Student: The target is a PDZ domain from human Multiple PDZ domain protein.

Target sequence: HIELEKGSKGLGFSILDYQDPIDPASTVIIIRSLVPGGIAEKDGRLLPGDRLMFVNDVNLENSSLEEAVEALKGAPSGTVRIGVAKP

Starting minibinder sequence: DIIMKKYRFESGDEKIEVELKRIPKDKNDEYIYELTLAKRDLKKGGRFRPFFVEDFDDPDEMKEVAKYMLKNSGFKVPDKAYDEVDKMVEILKQ

Structure prediction before any mutation:
Amino acid sequence: HIELEKGSKGLGFSILDYQDPIDPASTVIIIRSLVPGGIAEKDGRLLPGDRLMFVNDVNLENSSLEEAVEALKGAPSGTVRIGVAKP
Amino acid sequence: DIIMKKYRFESGDEKIEVELKRIPKDKNDEYIYELTLAKRDLKKGGRFRPFFVEDFDDPDEMKEVAKYMLKNSGFKVPDKAYDEVDKMVEILKQ
């Protein structure tokens, strides 16, 4: 997993959801783009296309886009644990 | 106390919404500015689904990030959208 330091700003990336074409019951959350100069970009370990697996204790497997956004926004300031899977 | 401005445009089969909020902090004369980008499927309908949310202390930084995210979102963004972001930020700075 990856640890990022969240301040008063967000972590600096957008997400998208899609259904797996082979398994349409599965929804995956993908990092879409990075904010320039944001925390995620400066850290360098998160890239567009990476699958977002969890944020702190919140499992994002099969989550809705809204649930994922709420988990990212709701993460407290300080160290945030981010689980990613490379394509 | 919360002031919100929205701008919406169509890109292919989706409608995109840019929402800018000014939210008072606990201390007087201080604000948090919030950028939300959301999309809606025009064929399926439904509500706008956020795909990006970021808070800012500086409204000019929010403006620049909004423009960057629109340019790098993969949507067909009308040129007018960038002017509308400028206008909304100026309104929120009043």
């Amino acid at each position: 997993h990856i640890e990022l330091e969240k301040g008063s700003k967000g972590l600096g990336f957008s997400i998208l959801d899609y259904q797996d074409p082979i398994d349409p019951a599965s929804t995956v959350i993908i990092i879409r783009s990075l904010v320039p100069g944001g925390i995620a970009e400066k850290d360098g370990r998160l890239l567009p296309g990476d699958r977002l697996m969890f944020v702190n204790d919140v499992n994002l497997e099969n989550s809705s886009l809204e649930e994922a956004v709420e988990a990212l926004k709701g993460a407290p300031s300080g160290t945030v644990r981010i689980g990613v899977a490379k394509p | 106390d919360i002031i919100m401005k929205k701008y919406r445009f169509e890109s292919g089969d989706e409608k995109i919404e840019v929402e800018l909020k000014r939210i008072p902090k606990d201390k007087n004369d201080e604000y948090i500015y919030e950028l939300t980008l959301a999309k809606r499927d025009l064929k399926k309908g439904g509500r706008f689904r956020p795909f990006f949310v970021e808070d800012f202390d500086d409204p000019d930084e929010m403006k620049e990030v909004a423009k960057y995210m629109l340019k790098n979102s993969g949507f067909k963004v009308p040129d007018k959208a960038y002017d509308e972001v400028d206008k909304m930020v100026e309104i929120l700075k009043q």

Tutor: All structures and outcomes here are computed predictions, not measurements.

Student: The first trial is E10K+F56Y, at two binder strand positions with no steady hold on the target. What happens?

Tutor: Predicted binding is about the same, so the starting design remains the baseline. Neither new side chain engages the target. Binder E54 gains hydrogen bonds to the backbone of target L11 and G12, without an evident benefit.

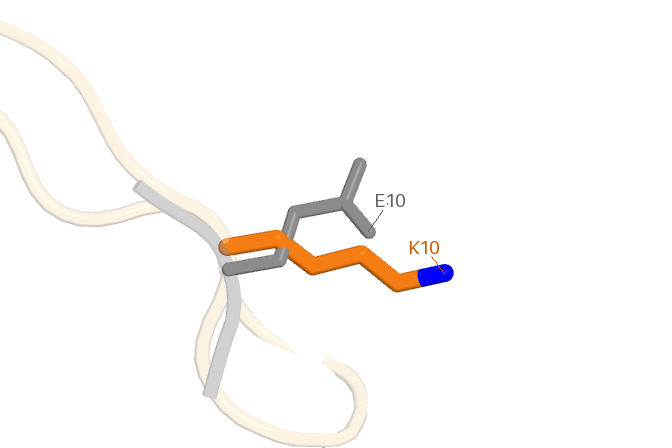
E10K has no target residue near enough to draw; close-ups show old side chains in gray, new ones in orange and target residues in blue. In every panel, a dashed line is a polar contact in that particular model; the discussion ignores those that don't recur across predictions.

Student: What about E34M+Y68F+S73Q? Binder E34 forms a salt bridge with target K73, helix residue Y68 rests against target P36, and loop residue S73 makes a backbone hydrogen bond to target R32.

Tutor: The variant is less likely to bind, by the model, and is dropped. It has no reliable placement on the target. Methionine cannot keep the salt bridge, which may matter, but the three effects cannot be separated.

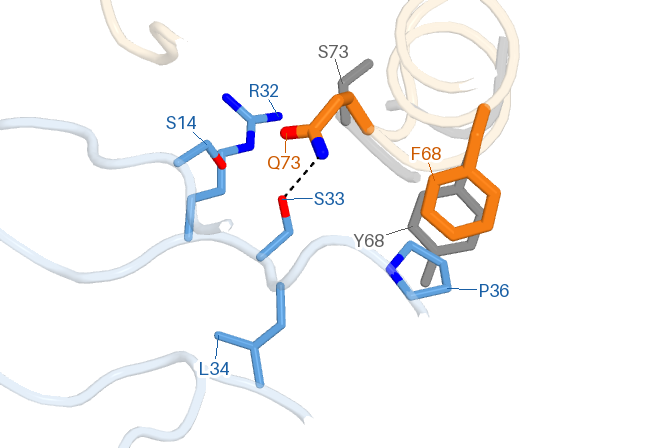
S73Q and Y68F are shown with target S14, R32, S33, L34 and P36.

Student: In the binder's fourth strand, F51 pairs backbone to backbone with target I15 and touches target L65. Loop residue F75 lies against target R32. How does F51V+F75W fare?

Tutor: It comes out behind in the prediction, with an uncertain pose, and the baseline stays. Valine may fill too little space beside the target helix, or tryptophan may crowd the loop.

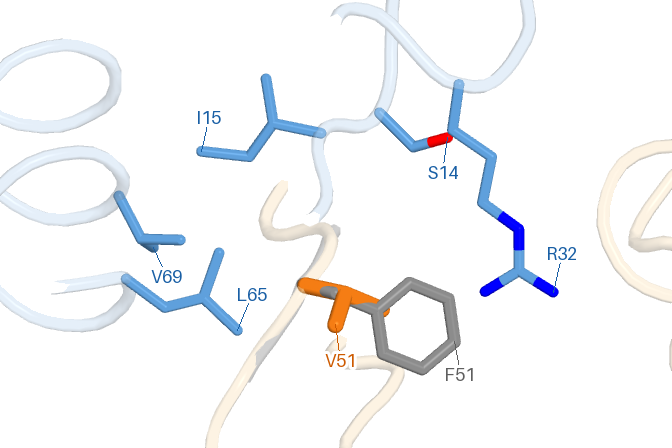
F51V is shown with target S14, I15, R32, L65 and V69.

Student: F51L+D57I changes that phenylalanine again, along with a binder loop residue that has no lasting target contact. What is the result?

Tutor: Predicted binding is weaker, so neither is kept, and the new contacts cannot be read reliably. Both valine and leucine retain the backbone groups for strand pairing, which suggests that the aromatic ring matters. Each comes with another substitution, though.

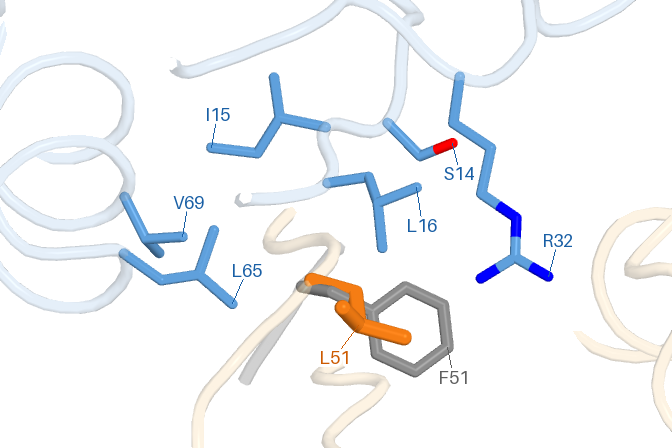
F51L appears with target S14, I15, L16, R32, L65 and V69.

Student: And K5E+V53D? Binder K5, in the first strand, does not engage the target, while V53, in the fourth, leans on target K73.

Tutor: This pair is predicted to improve binding and becomes the baseline. D53 still lies against target K73 and adds a salt bridge, while E5 makes no steady contact. Binder K39 and F51 now touch target L16, and E54 hydrogen bonds to the backbone of target G12. Binder R49 and F75 lose their packing against target L65 and R32, respectively. The new charge pair is a plausible cause, although V53D is not tested alone.

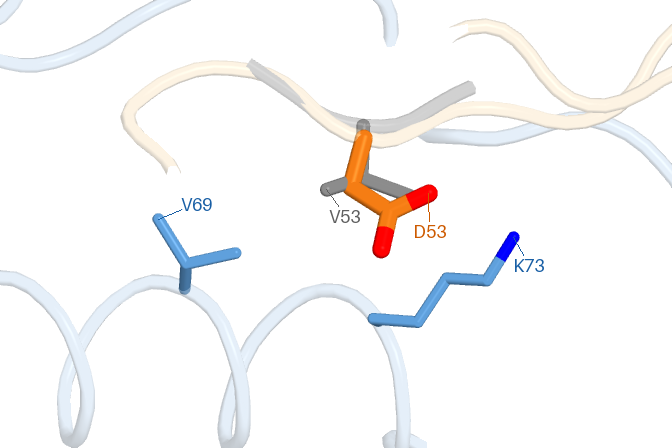
V53D is shown beside target V69 and K73.

Student: Binder K39 now touches target L16, and both K39 and R49 form salt bridges with target D17. F56 has no regular partner. What does K39Y+R49K+F56Y do?

Tutor: It comes out ahead in the prediction, and all three carry forward. From the third strand, Y39 packs against target L16 and L65 and hydrogen bonds to D17. Binder K49 keeps the salt bridge, and Y56 stays uninvolved. Tyrosine may suit this mixed patch, with a ring for the leucines and a hydroxyl for the acid, but its own share is unknown.

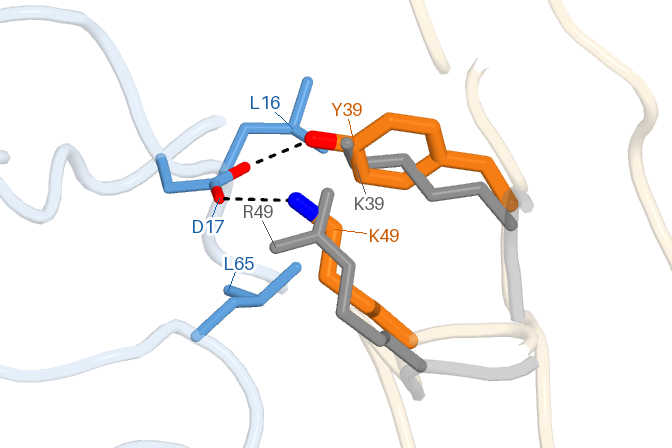
K39Y and R49K appear with target L16, D17 and L65.

Student: E34D+K49G alters the binder residues that form salt bridges with target K73 and D17, respectively. How does it compare?

Tutor: Predicted binding is far weaker, with no dependable pose, and the pair is discarded. Aspartate keeps the charge but shortens the reach, while glycine removes a charge and may loosen the fourth strand. Either could contribute.

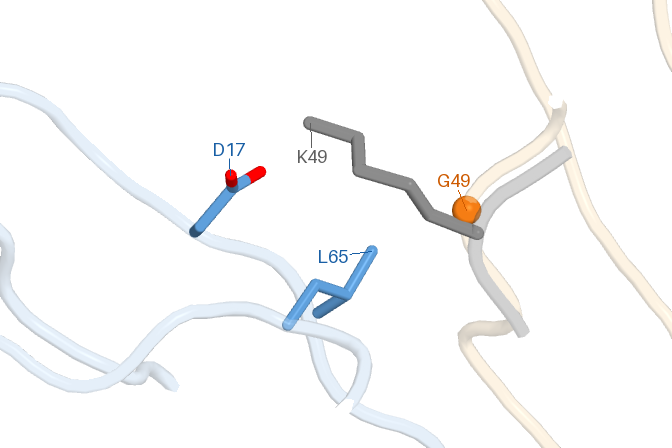
K49G is shown with target D17 and L65.

Student: Binder F52 sits against target F13, S14 and V35, D53 pairs with target K73, and helix residue E61 pairs with target K9. What follows from F52W+D53A+E61Q?

Tutor: That design is much less likely to bind, by the model, and is set aside. Its placement is unresolved. Two acids that faced lysines are gone, and tryptophan may be too bulky for the phenylalanine's site.

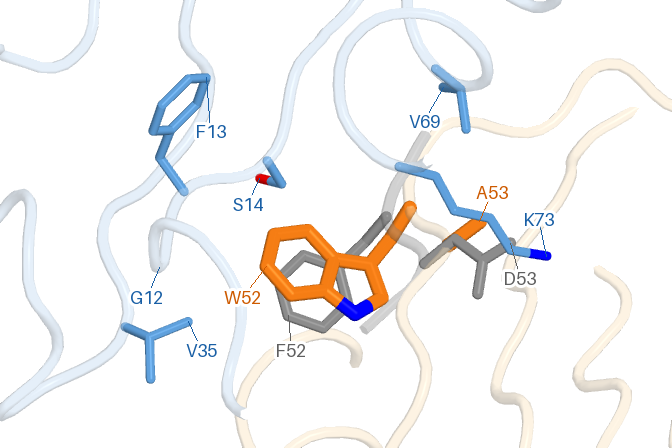
F52W and D53A appear with target G12, F13, S14, V35, V69 and K73.

Student: What about F52G alone, at that same patch of target F13, S14 and V35?

Tutor: It is predicted to diminish binding sharply, so F52 stays. No trustworthy pose emerges, but here the effect belongs to one substitution. Glycine probably leaves a nonpolar surface uncovered and makes the strand more flexible.

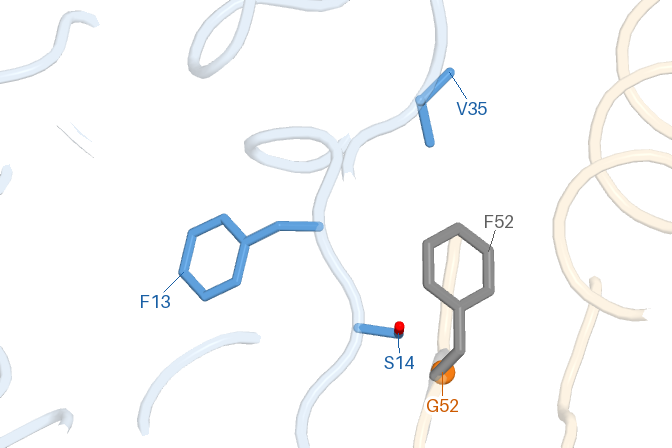
F52G is laid onto the earlier design's pose, with target F13, S14 and V35.

Student: Y7K changes a residue in the binder's first strand that has no stable target contact. What does the prediction say?

Tutor: Predicted binding is stronger, and K7 joins the baseline. The lysine has no steady partner on the target either, although binder F75 now rests on target L16. The effect may be indirect, and the contacts do not establish its cause.

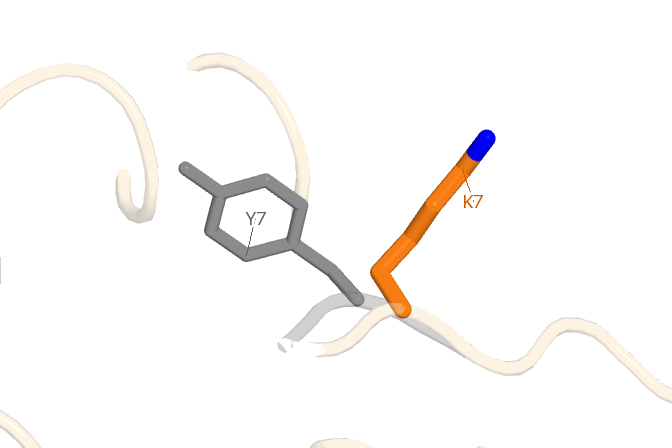
Y7K is shown with no target residue close enough to draw.

Student: How about N28P+K43I, at two binder loop positions that do not engage the target?

Tutor: Together they are predicted to boost binding, and both are kept. Neither gains a target contact, so the interface offers no explanation. Proline can stiffen a loop, but that is only a possibility here.

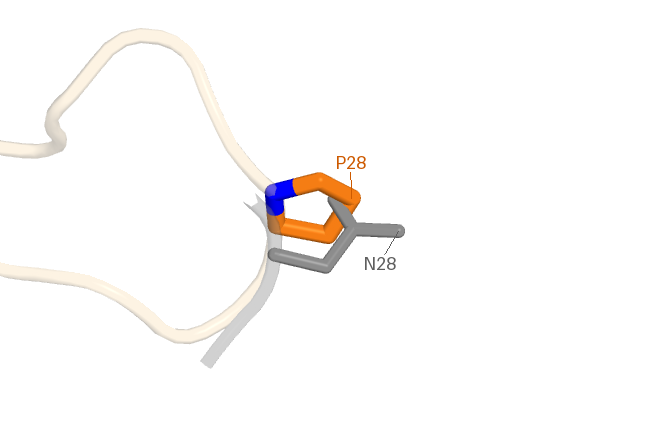
N28P is shown without any nearby target residue.

Student: K76P replaces another binder loop residue with no consistent target contact. How does it do?

Tutor: It comes out behind in the prediction, so K76 remains. P76 also lacks a target partner. Proline might distort the loop carrying binder S73 and F75, though the contacts do not show this.

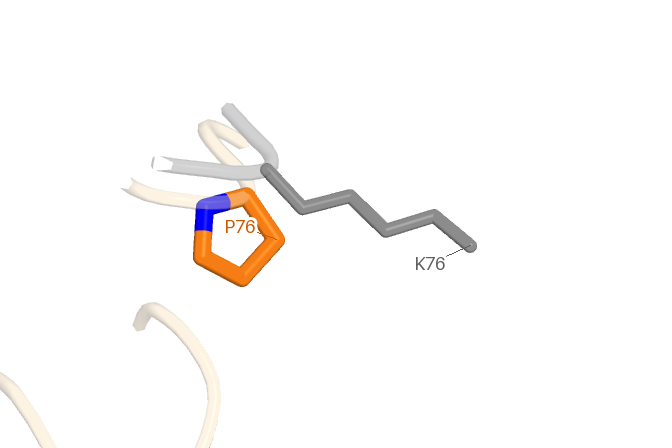
K76P appears with no target residue within drawing range.

Student: Binder D53 packs and forms a salt bridge with target K73, Y68 touches target P36, and S73 bonds through its backbone to target R32. What happens with D53Y+Y68W+S73Y?

Tutor: The combination is predicted to impair binding greatly and is not kept. W68 spreads across target S33 through P36. Binder Y73 keeps its backbone bond, packs against target S14 and R32, and hydrogen bonds to the backbone of I15. Binder P50 also reaches target E66. However, Y53 merely touches target K73, binder E34 loses its salt bridge to that lysine too, and Y39 leaves target L16 and L65. The added aromatic contacts apparently cannot make up for those losses.

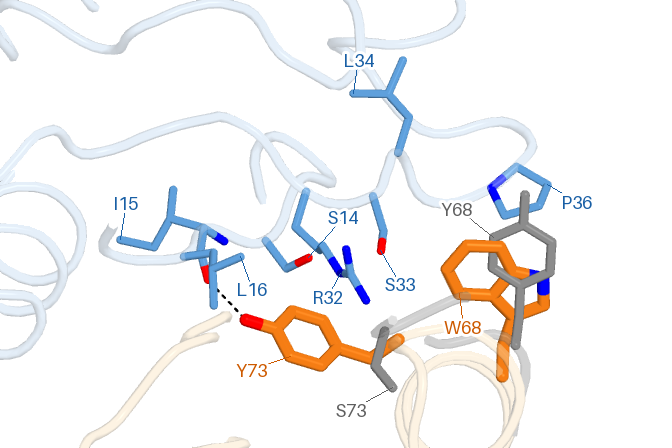
S73Y and Y68W are shown with target S14 to L16 and R32, S33, L34 and P36.

Student: In the baseline, binder D55 in the fourth strand also forms a salt bridge with target K73, and E61 packs and pairs with target K9. What about D55Y+E61Q?

Tutor: This variant is less likely to bind, by the model, and the baseline holds. Y55 lies against target K73 and Q61 hydrogen bonds to target K9, so neutral contacts replace both salt bridges. Binder D53 also ends up near the like charge of target E70. Poorer charge matching is a reasonable explanation.

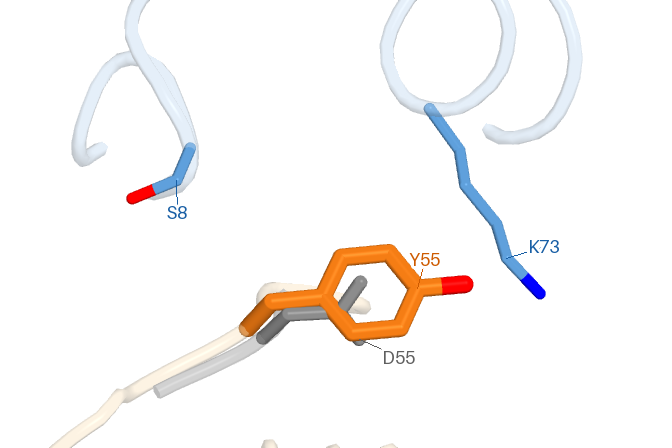
D55Y appears beside target S8 and K73.

Student: D1G changes the binder's first residue, which has no steady partner on the target. Does it matter?

Tutor: It comes out ahead in the prediction and is carried forward. G1 does not engage the target either, so the contacts leave this gain unexplained.

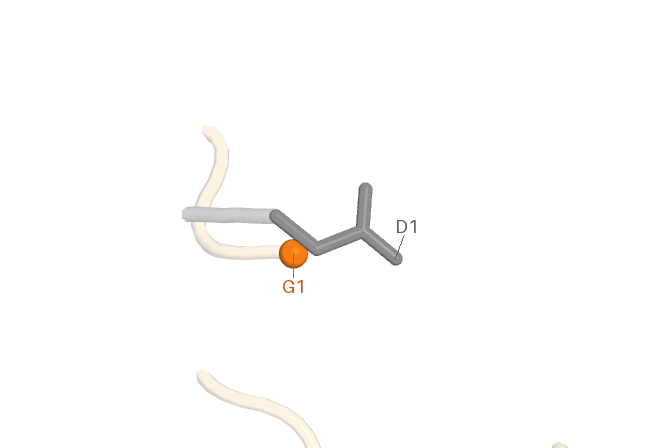
D1G is shown with no target residue near enough to include.

Student: And D29G+T36I, in a binder loop and the third strand, where neither residue holds a target contact?

Tutor: Predicted binding is essentially unchanged, and the baseline stays. The new residues also form no lasting contacts, which fits a neutral result.

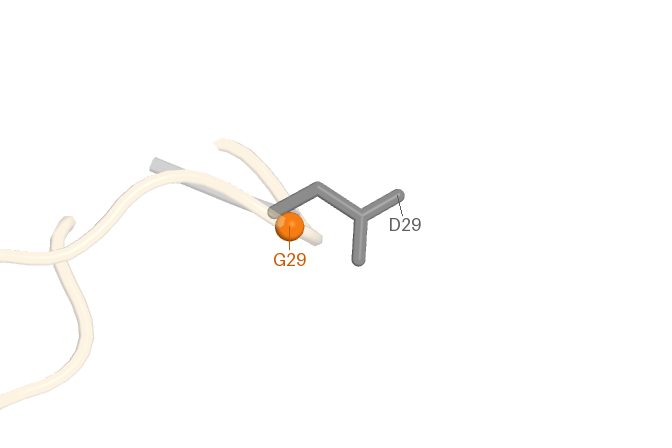
D29G appears without a neighboring target residue.

Student: I32V+K63R affects the binder's third strand and first helix, again at positions without target partners. What comes of it?

Tutor: It comes out about level in the prediction and is not adopted. Neither replacement engages the target, and both preserve the side chain's character, which may be why little changes.

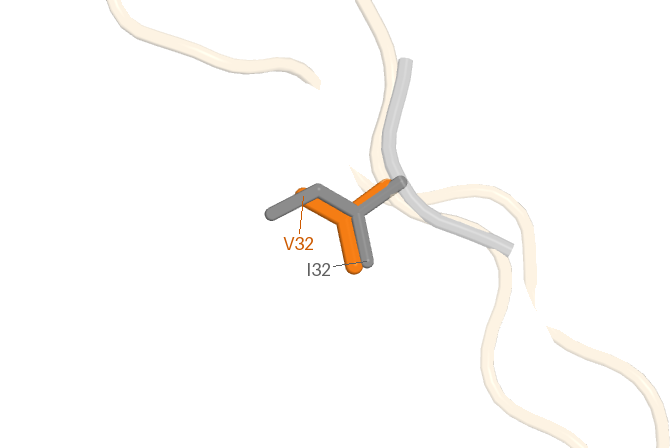
I32V is shown with no target residue close by.

Student: Which design is best overall?

Tutor: The one carrying D1G+K5E+Y7K+N28P+K39Y+K43I+R49K+V53D+F56Y. Its predicted binding is far stronger than the starting design's, and its interface is modelled with confidence.

Final sequence: GIIMEKKRFESGDEKIEVELKRIPKDKPDEYIYELTLAYRDLIKGGRFKPFFDEDYDDPDEMKEVAKYMLKNSGFKVPDKAYDEVDKMVEILKQ

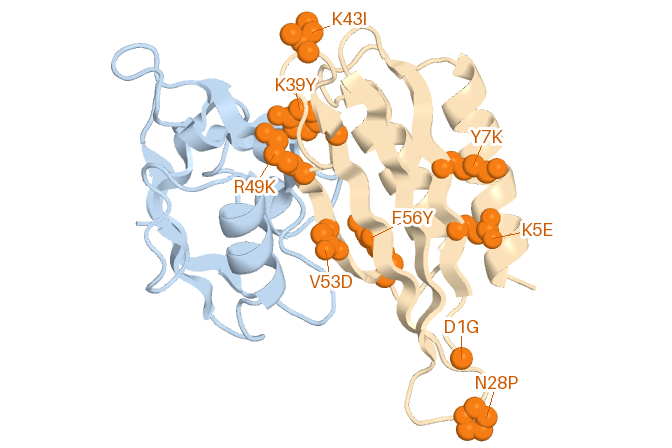
The final complex shows the target in pale blue and the binder in pale orange, with side chains that differ from the start as orange spheres.

Student: What does this target want from a binder?

Tutor: The predictions favor a strand that pairs with the backbone of target I15 and carries phenylalanines: binder F51 against target L16, and F52 against target F13, S14 and V35. F52 has the most direct evidence. Nearby, binder Y39 offers a ring to target L16 and L65 and a hydrogen bond to D17.

They also favor complementary charges around that core. Binder E34, D53 and D55 face target K73, E61 faces target K9, and the basic R47 and K49 face target E66 and D17. In the modelled complex, binder E54 bonds to the backbone of target L11 through F13, while helix residues V65, Y68 and M69 cover the region around target V35 and P36. R47, E54, V65 and M69 are never varied, so their importance is untested.

The predictions argue against glycine in the pairing strand, smaller side chains at binder position 51, and trading interface acids for neutral or bulky residues, though most of that evidence comes from combined substitutions. Positions without target contacts also count: Y7K and D1G are each predicted to improve binding, while K76P is predicted to impair it.